The target was a DUF2513 domain-containing protein from Eubacteriales, and the starting binder was a helical minibinder of 69 residues.

Target sequence: MVLNPDCVRDILLEVESLGFDECLTINLLHERLPVYSSDQLEYTCLMLEDGGFLELITIETLGRNLPGVKLIQCLTYKGHEFLANVHKDDIWAGVKSVSSKIGSASLSALTQIASNVISEIIKAQFGLSSPGAV

Starting binder sequence: QFGYYKRQFQELARQIAASGLSRRRSVRMLLALAQDMREDLLRAGDEGDEEELEMFRQMIEAFERILAQ

The predicted pose of the binder on its target:
Amino acid sequence: MVLNPDCVRDILLEVESLGFDECLTINLLHERLPVYSSDQLEYTCLMLEDGGFLELITIETLGRNLPGVKLIQCLTYKGHEFLANVHKDDIWAGVKSVSSKIGSASLSALTQIASNVISEIIKAQFGLSSPGAV
Amino acid sequence: QFGYYKRQFQELARQIAASGLSRRRSVRMLLALAQDMREDLLRAGDEGDEEELEMFRQMIEAFERILAQ
Repeated sequence: MVLNPDCVRDILLEVESLGFDECLTINLLHERLPVYSSDQLEYTCLMLEDGGFLELITIETLGRNLPGVKLIQCLTYKGHEFLANVHKDDIWAGVKSVSSKIGSASLSALTQIASNVISEIIKAQFGLSSPGAV
Repeated sequence: QFGYYKRQFQELARQIAASGLSRRRSVRMLLALAQDMREDLLRAGDEGDEEELEMFRQMIEAFERILAQ
């Protein structure tokens, strides 16, 4: 199953909208995001947890290679940081454009691209050179 | 399968109890699990599940009362 960047961002936005002690299930998440299948949402949540963006409660199931997602709890600090960088639609469109051109949509690549896009906007608007361009 | 959702809930409840979370956060998680499992049980349409459905209904009421305090 292929990681979909829009599914990544949409899940993070829905989890950010939760109150402090609220959580989601895959069924509730699917009601909010019906454009994605329940399998796609579950897979993306598991990849987001593995990447350190999301906290889950999972259960091991016989006959499946991946654990089952029971609760979606909250964003991690890393998840909040990423989402803050890509929250605006025009920034996100730029991140996806770069991701497509380099052929990588991994969470690590999306994170680095988002940081670089923000840095280029700062440089363009304020005439500042990017420090430590290595 | 008979008692499947009850056993699944009990396992997850033990995990949540062991996690060191606050009582209120733990109850909110248990409420979300109970609601989700009750909905799954209703969708399964198994006529033999009335006892499990009533158990989840009673747990949901109890958790909601705790959170309302």

The site on the target comprised strand residues Ile57, Thr58, Ile59, Lys70, Leu71 and Gln73, loop residues Phe20, Asp21, Cys23 and Thr25, and helical residues Asn27 and Leu28. The binder faced it with helices 1 and 2. All structures and binding effects were computed rather than measured.

Each design was built on and compared with the current lead, initially the starting binder. Target residues are identified as such, and all others belong to the binder.

## Design 1

The substitutions were p.Gln8Ala, p.Arg25His and p.Arg43Thr. Gln8, in helix 1, had packed against target Ile59 and hydrogen-bonded to target Lys70. In helix 2, Arg25 had grazed target Asp21, Gln73 and Cys74, and Arg43 had grazed target Asn27.

Against the current lead, the variant was predicted to lose on affinity, and it could not be placed reliably on the target. Alanine's inability to form the Gln8 hydrogen bond may have contributed, but the three effects were inseparable.

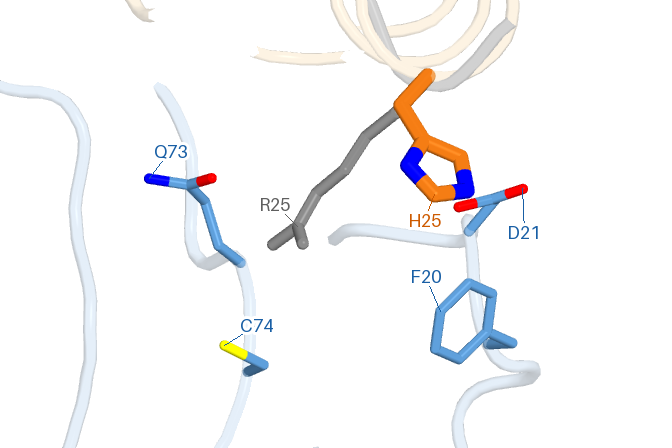
p.Arg25His near target Phe20, Asp21, Gln73 and Cys74, overlaid on the earlier pose, with the old side chain gray, the new one orange and target residues blue. Throughout, dashed lines are the polar contacts of just the one model drawn; a bond that most other predictions lack is treated as absent in the text.

## Design 2

This design combined p.Leu12Asn and p.Leu21Tyr. Leu12, in helix 1, had packed against target Ile59 and Lys70, while Leu21, in a loop, had only brushed target Gln73.

Swapping in the pair was expected to leave a weaker binder. No dependable binding mode emerged. Polar asparagine plausibly suited the nonpolar surfaces of isoleucine and the lysine stem poorly, although it was not tested alone.

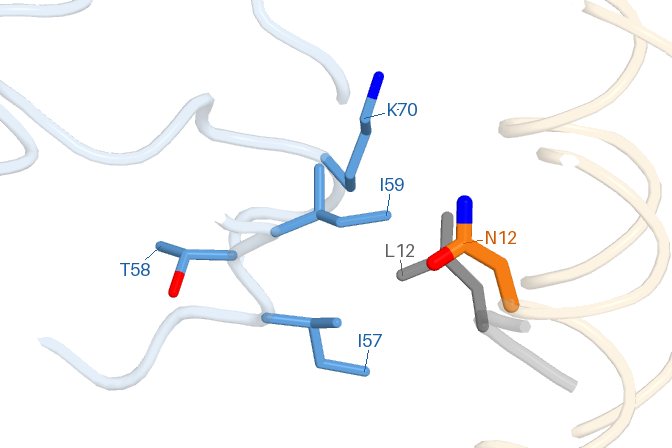
p.Leu12Asn with target Ile57, Thr58, Ile59 and Lys70.

## Design 3

The substitutions were p.Leu12Arg, p.Met29Ser and p.Asp36Pro. Leu12 had rested on target Ile59 and Lys70. In helix 2, Met29 had packed against target Cys23, Ile57, Leu71 and Gln73, and Asp36 had hydrogen-bonded to target Thr25 and Asn27.

With these applied, contact with the target was predicted to weaken, and the complex was poorly defined. Any of them could have been responsible: arginine brought positive charge toward target Lys70, serine removed hydrophobic bulk, and proline tends to break helices.

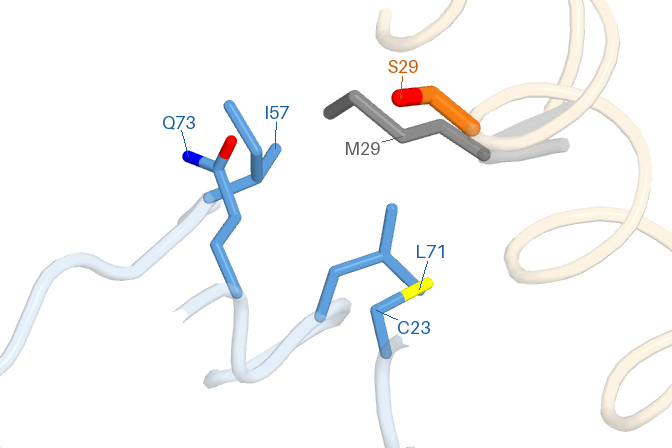
p.Met29Ser overlaid on the earlier pose, with target Cys23, Ile57, Leu71 and Gln73.

## Design 4

This design carried p.Gln8Glu, p.Glu11Gln and p.Ala62Ser. Gln8 had contacted target Ile59 and Lys70, whereas Glu11 in helix 1 and Ala62 in helix 3 had no steady target contact.

The predicted binding outcome was a gain, and the design became the current lead with all three substitutions. Glu8 still packed against target Ile59 and now formed a salt bridge with target Lys70. Gln11 also packed against that isoleucine, while Ser62 made no steady contact. Charge pairing and added packing were both plausible causes, but neither was isolated.

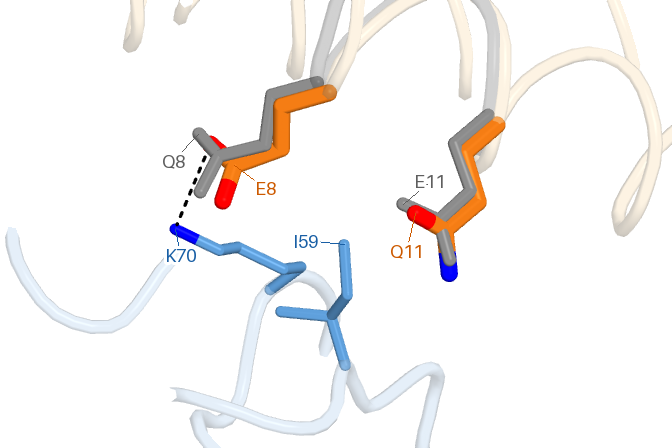
p.Gln8Glu and p.Glu11Gln with target Ile59 and Lys70.

## Design 5

The single substitution p.Gln10Asp altered a helix 1 residue with no steady target contact.

The variant was predicted to roughly tie with the current lead on affinity and was not retained. Asp10 also stayed clear of the target, which probably explained why the added charge mattered little.

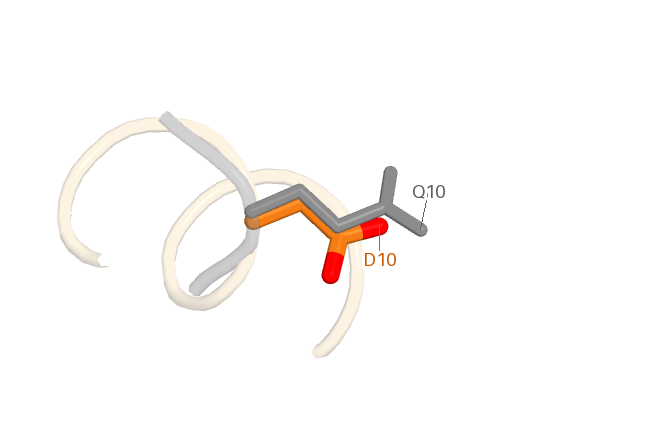
p.Gln10Asp, with no target residue close enough to be drawn.

## Design 6

The substitutions were p.Leu12Phe, p.Arg24Ser and p.Arg28Gln. Leu12 had packed against target Ile59 and Lys70. In helix 2, Arg24 had skimmed target Asp21 and Arg28 had packed against it.

Introducing the three was expected to give a much weaker binder, and no reliable pose was found. Phenylalanine may have been too bulky, and removing two positive charges near the target aspartate may also have been costly.

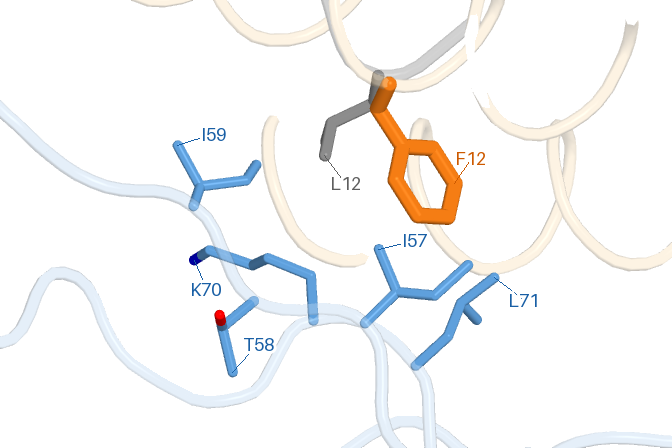
p.Leu12Phe with target Ile57, Thr58, Ile59, Lys70 and Leu71.

## Design 7

Here p.Leu12Phe was joined by p.Arg28Met and p.Asp36Glu. Leu12 and Arg28 had the contacts just described, and Asp36 had packed against target Thr25 and hydrogen-bonded to target Asn27.

Contact with the target was predicted to weaken sharply, again leaving the binder's position uncertain. Designs 6 and 7 shared both Phe12 and the loss of Arg28, so they could not distinguish those explanations.

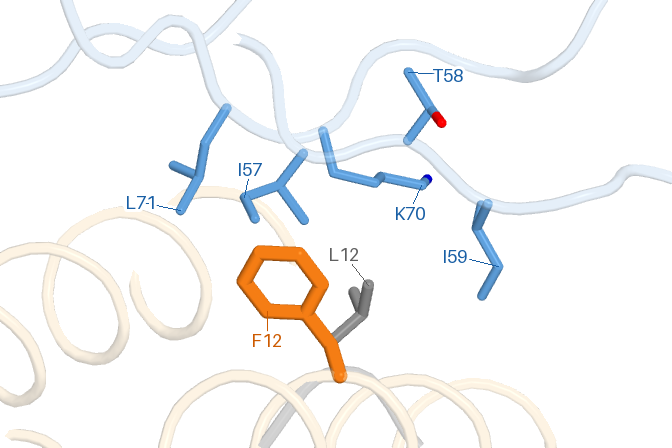
p.Leu12Phe overlaid on the earlier pose, with target Ile57, Thr58, Ile59, Lys70 and Leu71.

## Design 8

Three substitutions were made in helix 2: p.Arg28Lys, p.Met37Ala and p.Ala44Glu. Only Arg28 had a steady target contact, with target Asp21.

The computed outcome was essentially neutral, and the current lead was kept. Lys28 preserved both the charge and the packing, while Ala37 and Glu44 stayed off the target. Elsewhere, Glu8 packed against target Lys70 and Arg25 formed a salt bridge with target Asp21, but Glu39 approached the like-charged target Glu31. These effects may have offset one another.

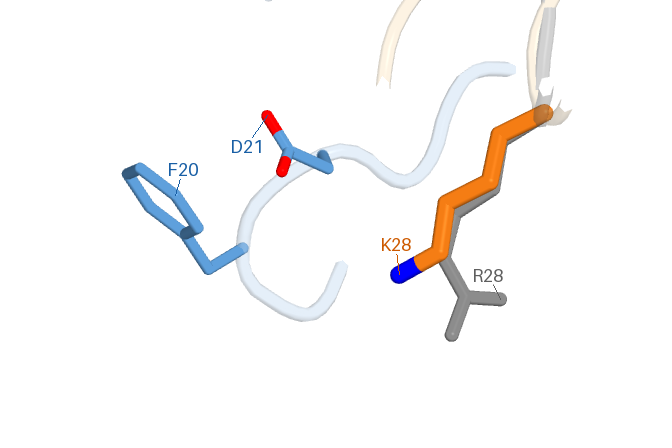
p.Arg28Lys with target Phe20 and Asp21.

## Design 9

The substitution p.Leu33Ala shortened a helix 2 residue that had packed against target Lys70 and Leu71.

Against the current lead, the variant was predicted to lose heavily on affinity, with no well-defined complex. As the only change, it marked Leu33 as important. Alanine's methyl group was probably too small to cover the target leucine and the lysine stem.

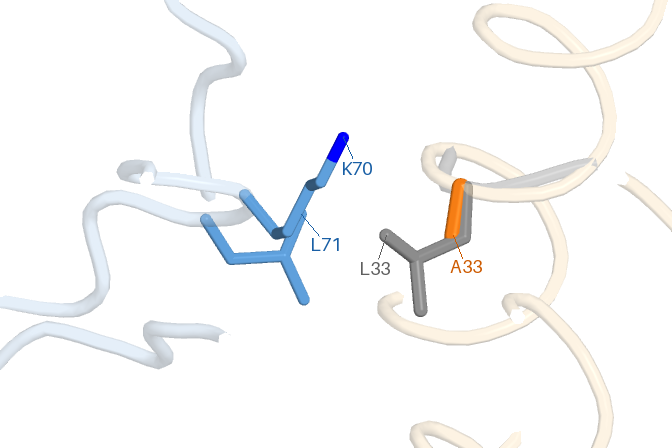
p.Leu33Ala overlaid on the earlier pose, with target Lys70 and Leu71.

## Design 10

This design combined p.Ile16Ala in helix 1 with p.Arg24Met and p.Arg43Lys in helix 2. The original residues had made only marginal contact with target Leu71, Asp21 and Asn27, respectively.

Swapping these in was expected to leave a weaker binder, and its placement was unreliable. Such slight contacts did not readily explain the result, although trimming Ile16 might have loosened the binder's own packing.

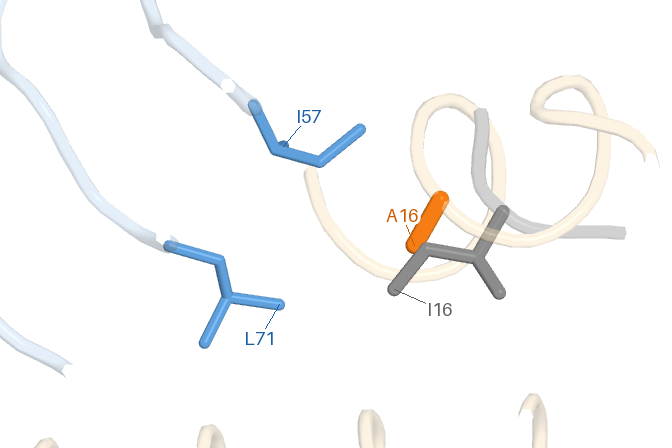
p.Ile16Ala overlaid on the earlier pose, with target Ile57 and Leu71.

## Design 11

The substitution p.Arg28Lys was paired with p.Phe63Tyr. Arg28 had packed against target Asp21, and Phe63, in helix 3, had no steady target contact.

With both applied, binding was predicted to strengthen, and both entered the current lead. Lys28 packed against the same aspartate and Tyr63 remained off the target, so the contacts did not explain the gain. Lys28 had also appeared in the neutral design 8, which hinted at an indirect role for Tyr63 without establishing one.

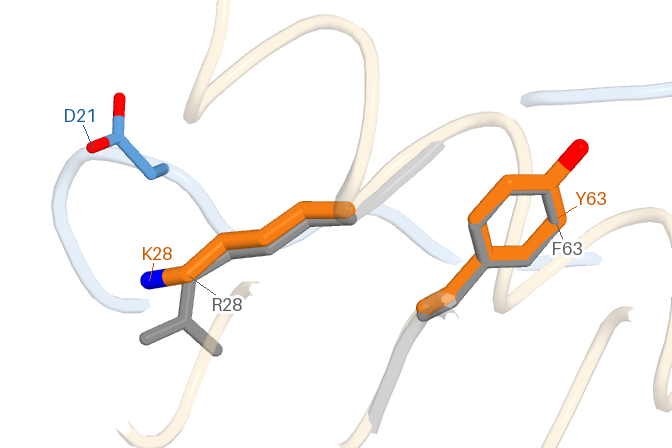
p.Arg28Lys and p.Phe63Tyr, with target Asp21.

## Design 12

The substitution p.Ala32Val enlarged a helix 2 residue that had lain at the edge of contact with target Cys23, Thr25 and Leu71.

The modelled binding outcome was a gain, and Val32 was carried forward. It packed against target Cys23 and Leu71, and Asp36 gained packing against target Asn27. The two added methyl groups probably filled a small hydrophobic gap that alanine had left open.

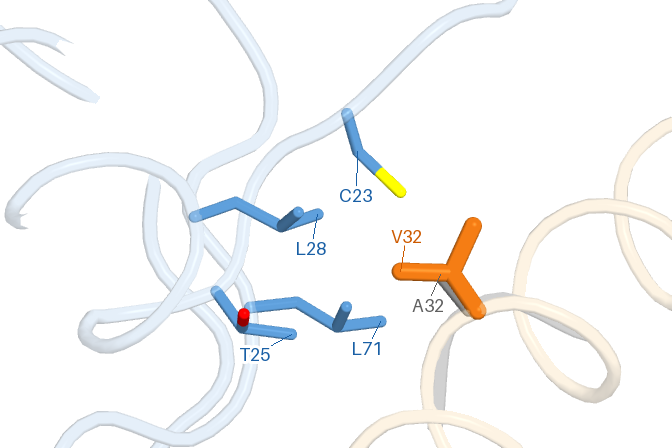
p.Ala32Val with target Cys23, Thr25, Leu28 and Leu71.

## Design 13

The substitution p.Asp36Glu lengthened a side chain that had packed against and hydrogen-bonded to target Thr25 and Asn27.

Relative to the current lead, the variant was predicted to lose on affinity. Glu36 kept the same contacts, but Asp40, one helical turn along, lost its hydrogen bond to target Asn27. The extra methylene probably disturbed the arrangement that let both acidic residues engage that asparagine.

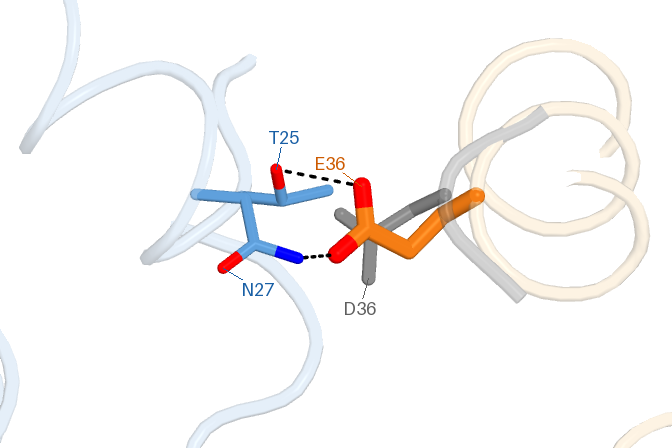
p.Asp36Glu with target Thr25 and Asn27.

## Design 14

This design paired p.Leu12Phe with p.Arg43Lys. Leu12 had packed against target Ile59 and Lys70, and Arg43 had lightly touched target Asn27.

The pair was expected to leave a far weaker binder, with no trustworthy pose. Phe12 had now accompanied a large predicted loss with three different sets of partners, suggesting that its rigid ring fitted poorly. A contribution from Lys43, also present in design 10, could not be excluded.

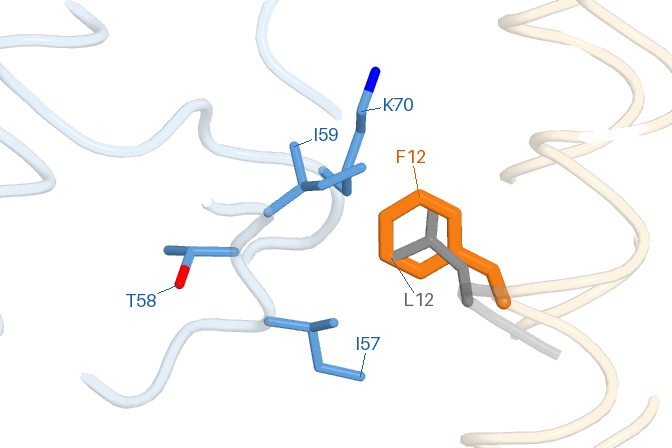
p.Leu12Phe with target Ile57, Thr58, Ile59 and Lys70.

## Design 15

The substitution p.Leu12Asp alone replaced the leucine lying against target Ile59 and Lys70.

Contact with the target was predicted to weaken greatly, and the binder could not be positioned with confidence. Although aspartate could in principle pair with the target lysine, this position appeared to need nonpolar packing, and burying a carboxylate beside isoleucine would be costly.

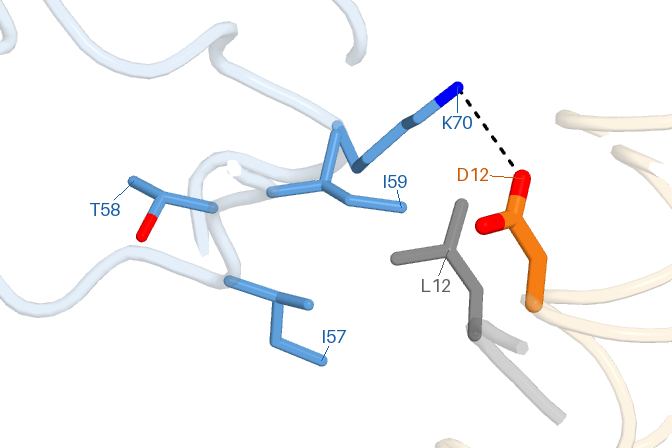
p.Leu12Asp with target Ile57, Thr58, Ile59 and Lys70.

## Design 16

The substitution p.Leu21Tyr was made alone, at a loop position with no steady target contact in the current lead.

The predicted outcome was a gain, and Tyr21 was retained. It hydrogen-bonded to target Gln73, while Arg25 gained a hydrogen bond to the same residue and a salt bridge with target Asp21. This polar network apparently outweighed the loss of packing between Met29 and target Gln73 and between Val32 and target Cys23. The result also pointed to Asn12 as the likelier liability in design 2, although the background differed.

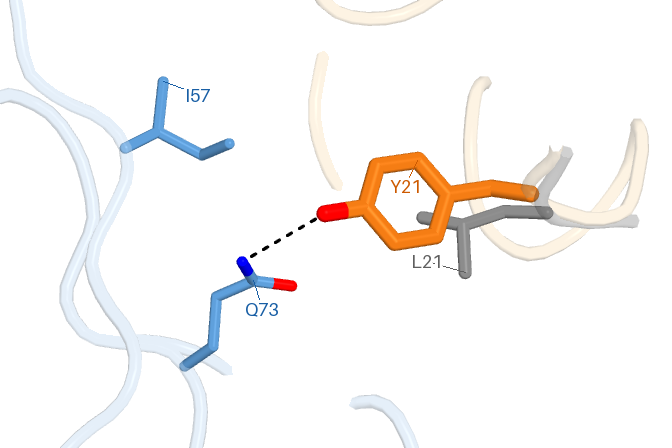
p.Leu21Tyr with target Ile57 and Gln73.

## Design 17

The substitutions p.Val32Phe and p.Asp40Glu both lay in helix 2. Val32 had packed against target Leu71, and Asp40 had hydrogen-bonded to target Asn27.

Against the current lead, the variant was predicted to lose substantially on affinity. Glu40 kept the hydrogen bond, but Phe32 packed against target Glu22 and Cys23 in place of Leu71. The ring was probably too large for the space valine had filled, though the longer Glu40 may have contributed.

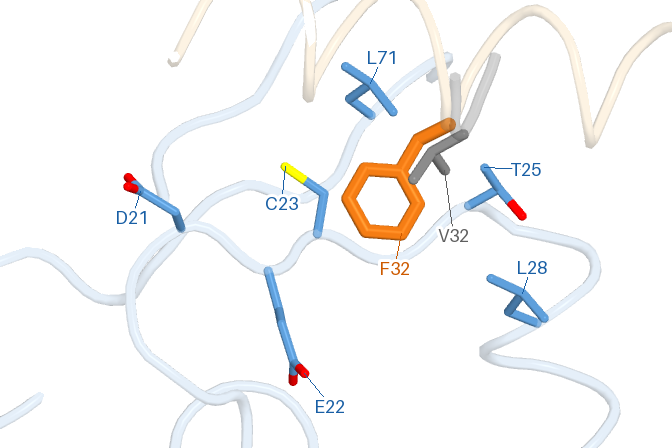
p.Val32Phe with target Asp21, Glu22, Cys23, Thr25, Leu28 and Leu71.

## Design 18

The substitution p.Met55Thr changed a helix 3 residue with no steady target contact.

Swapping it in was expected to leave an about equally good binder, and the current lead stood. Thr55 made no steady contact either, consistent with a position outside the interface. Val32 regained packing against target Cys23, without evident benefit.

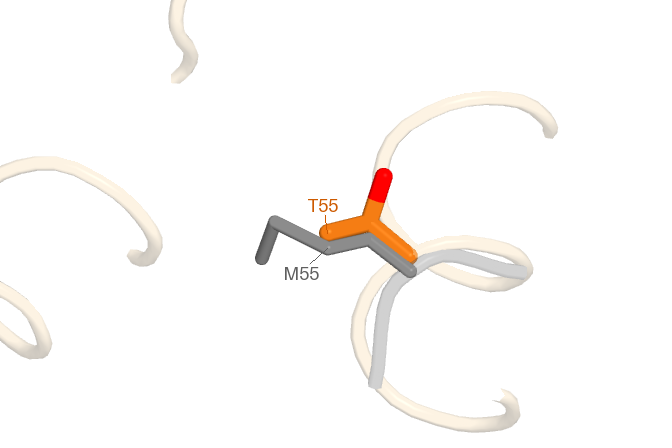
p.Met55Thr, with no target residue near enough to be drawn.

## Design 19

This design combined p.Glu8Thr and p.Leu12Ala. Both original residues had packed against target Ile59. Glu8 had also formed a salt bridge with target Lys70, against which Leu12 had packed.

With both applied, binding was predicted to weaken. Thr8 kept the packing but lacked the salt bridge, and Ala12 only grazed target Ile57 and Ile59. Arg25 also lost its contacts with target Asp21 and Gln73. New packing by Gln15 on target Ile57 and Met29 on target Gln73, and a salt bridge from Lys28 to target Asp21, apparently did not compensate. Either shortened side chain could have driven the loss.

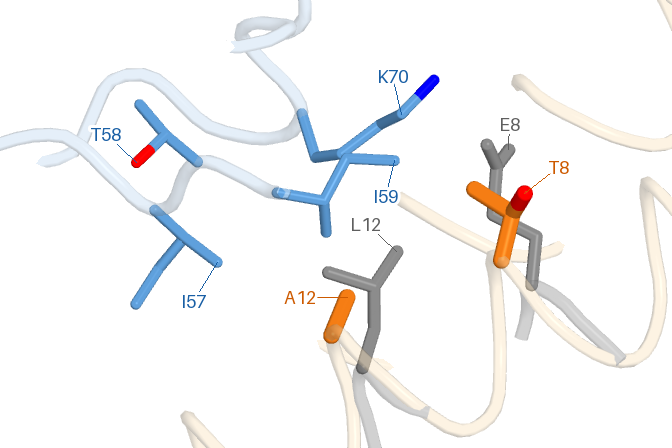
p.Leu12Ala and p.Glu8Thr with target Ile57, Thr58, Ile59 and Lys70.

## The best design and the target's preferences

Design 16 was the best overall. It carried p.Gln8Glu, p.Glu11Gln, p.Leu21Tyr, p.Arg28Lys, p.Ala32Val, p.Ala62Ser and p.Phe63Tyr, and was predicted to bind far better than the starting binder, through a confidently modelled interface.

Final binder sequence: QFGYYKREFQQLARQIAASGYSRRRSVKMLLVLAQDMREDLLRAGDEGDEEELEMFRQMIESYERILAQ

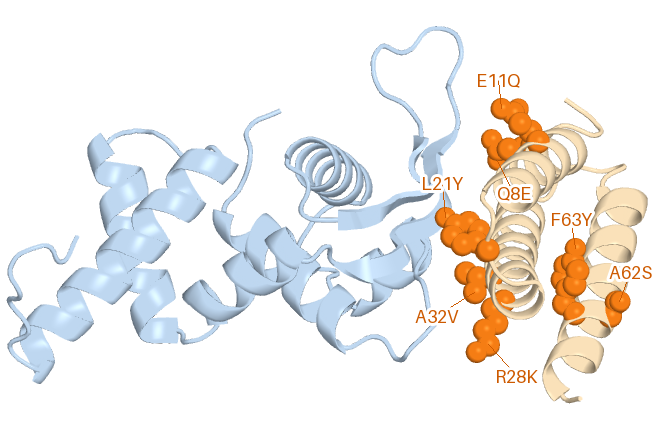
The final complex, with the target pale blue, the binder pale orange and side chains that differ from the start as orange spheres.

The predictions favored a hydrophobic center of closely matched, medium-sized side chains: Leu12 against target Ile59 and Lys70, Met29 against target Ile57 and Leu71, Val32 against target Leu71, and Leu33 against target Lys70 and Leu71. Single substitutions supported the choices at positions 12, 32 and 33, whereas Met29 was changed only in combination.

Around that center, the predictions favored polar groups of suitable charge and reach. Glu8 paired with target Lys70, Gln11 packed against target Ile59, and Gln15 hydrogen-bonded to the backbone of target Thr58. Tyr21 and Arg25 hydrogen-bonded to target Gln73, and Arg25 also paired with target Asp21. The short acid Asp36 engaged target Thr25 and Asn27, with Asp40 sharing the asparagine.

The predictions argued against shrinking Leu33, lengthening Asp36 or placing aspartate at position 12. Combined substitutions also cautioned against other polar, small or aromatic replacements for Leu12, and against phenylalanine at position 32.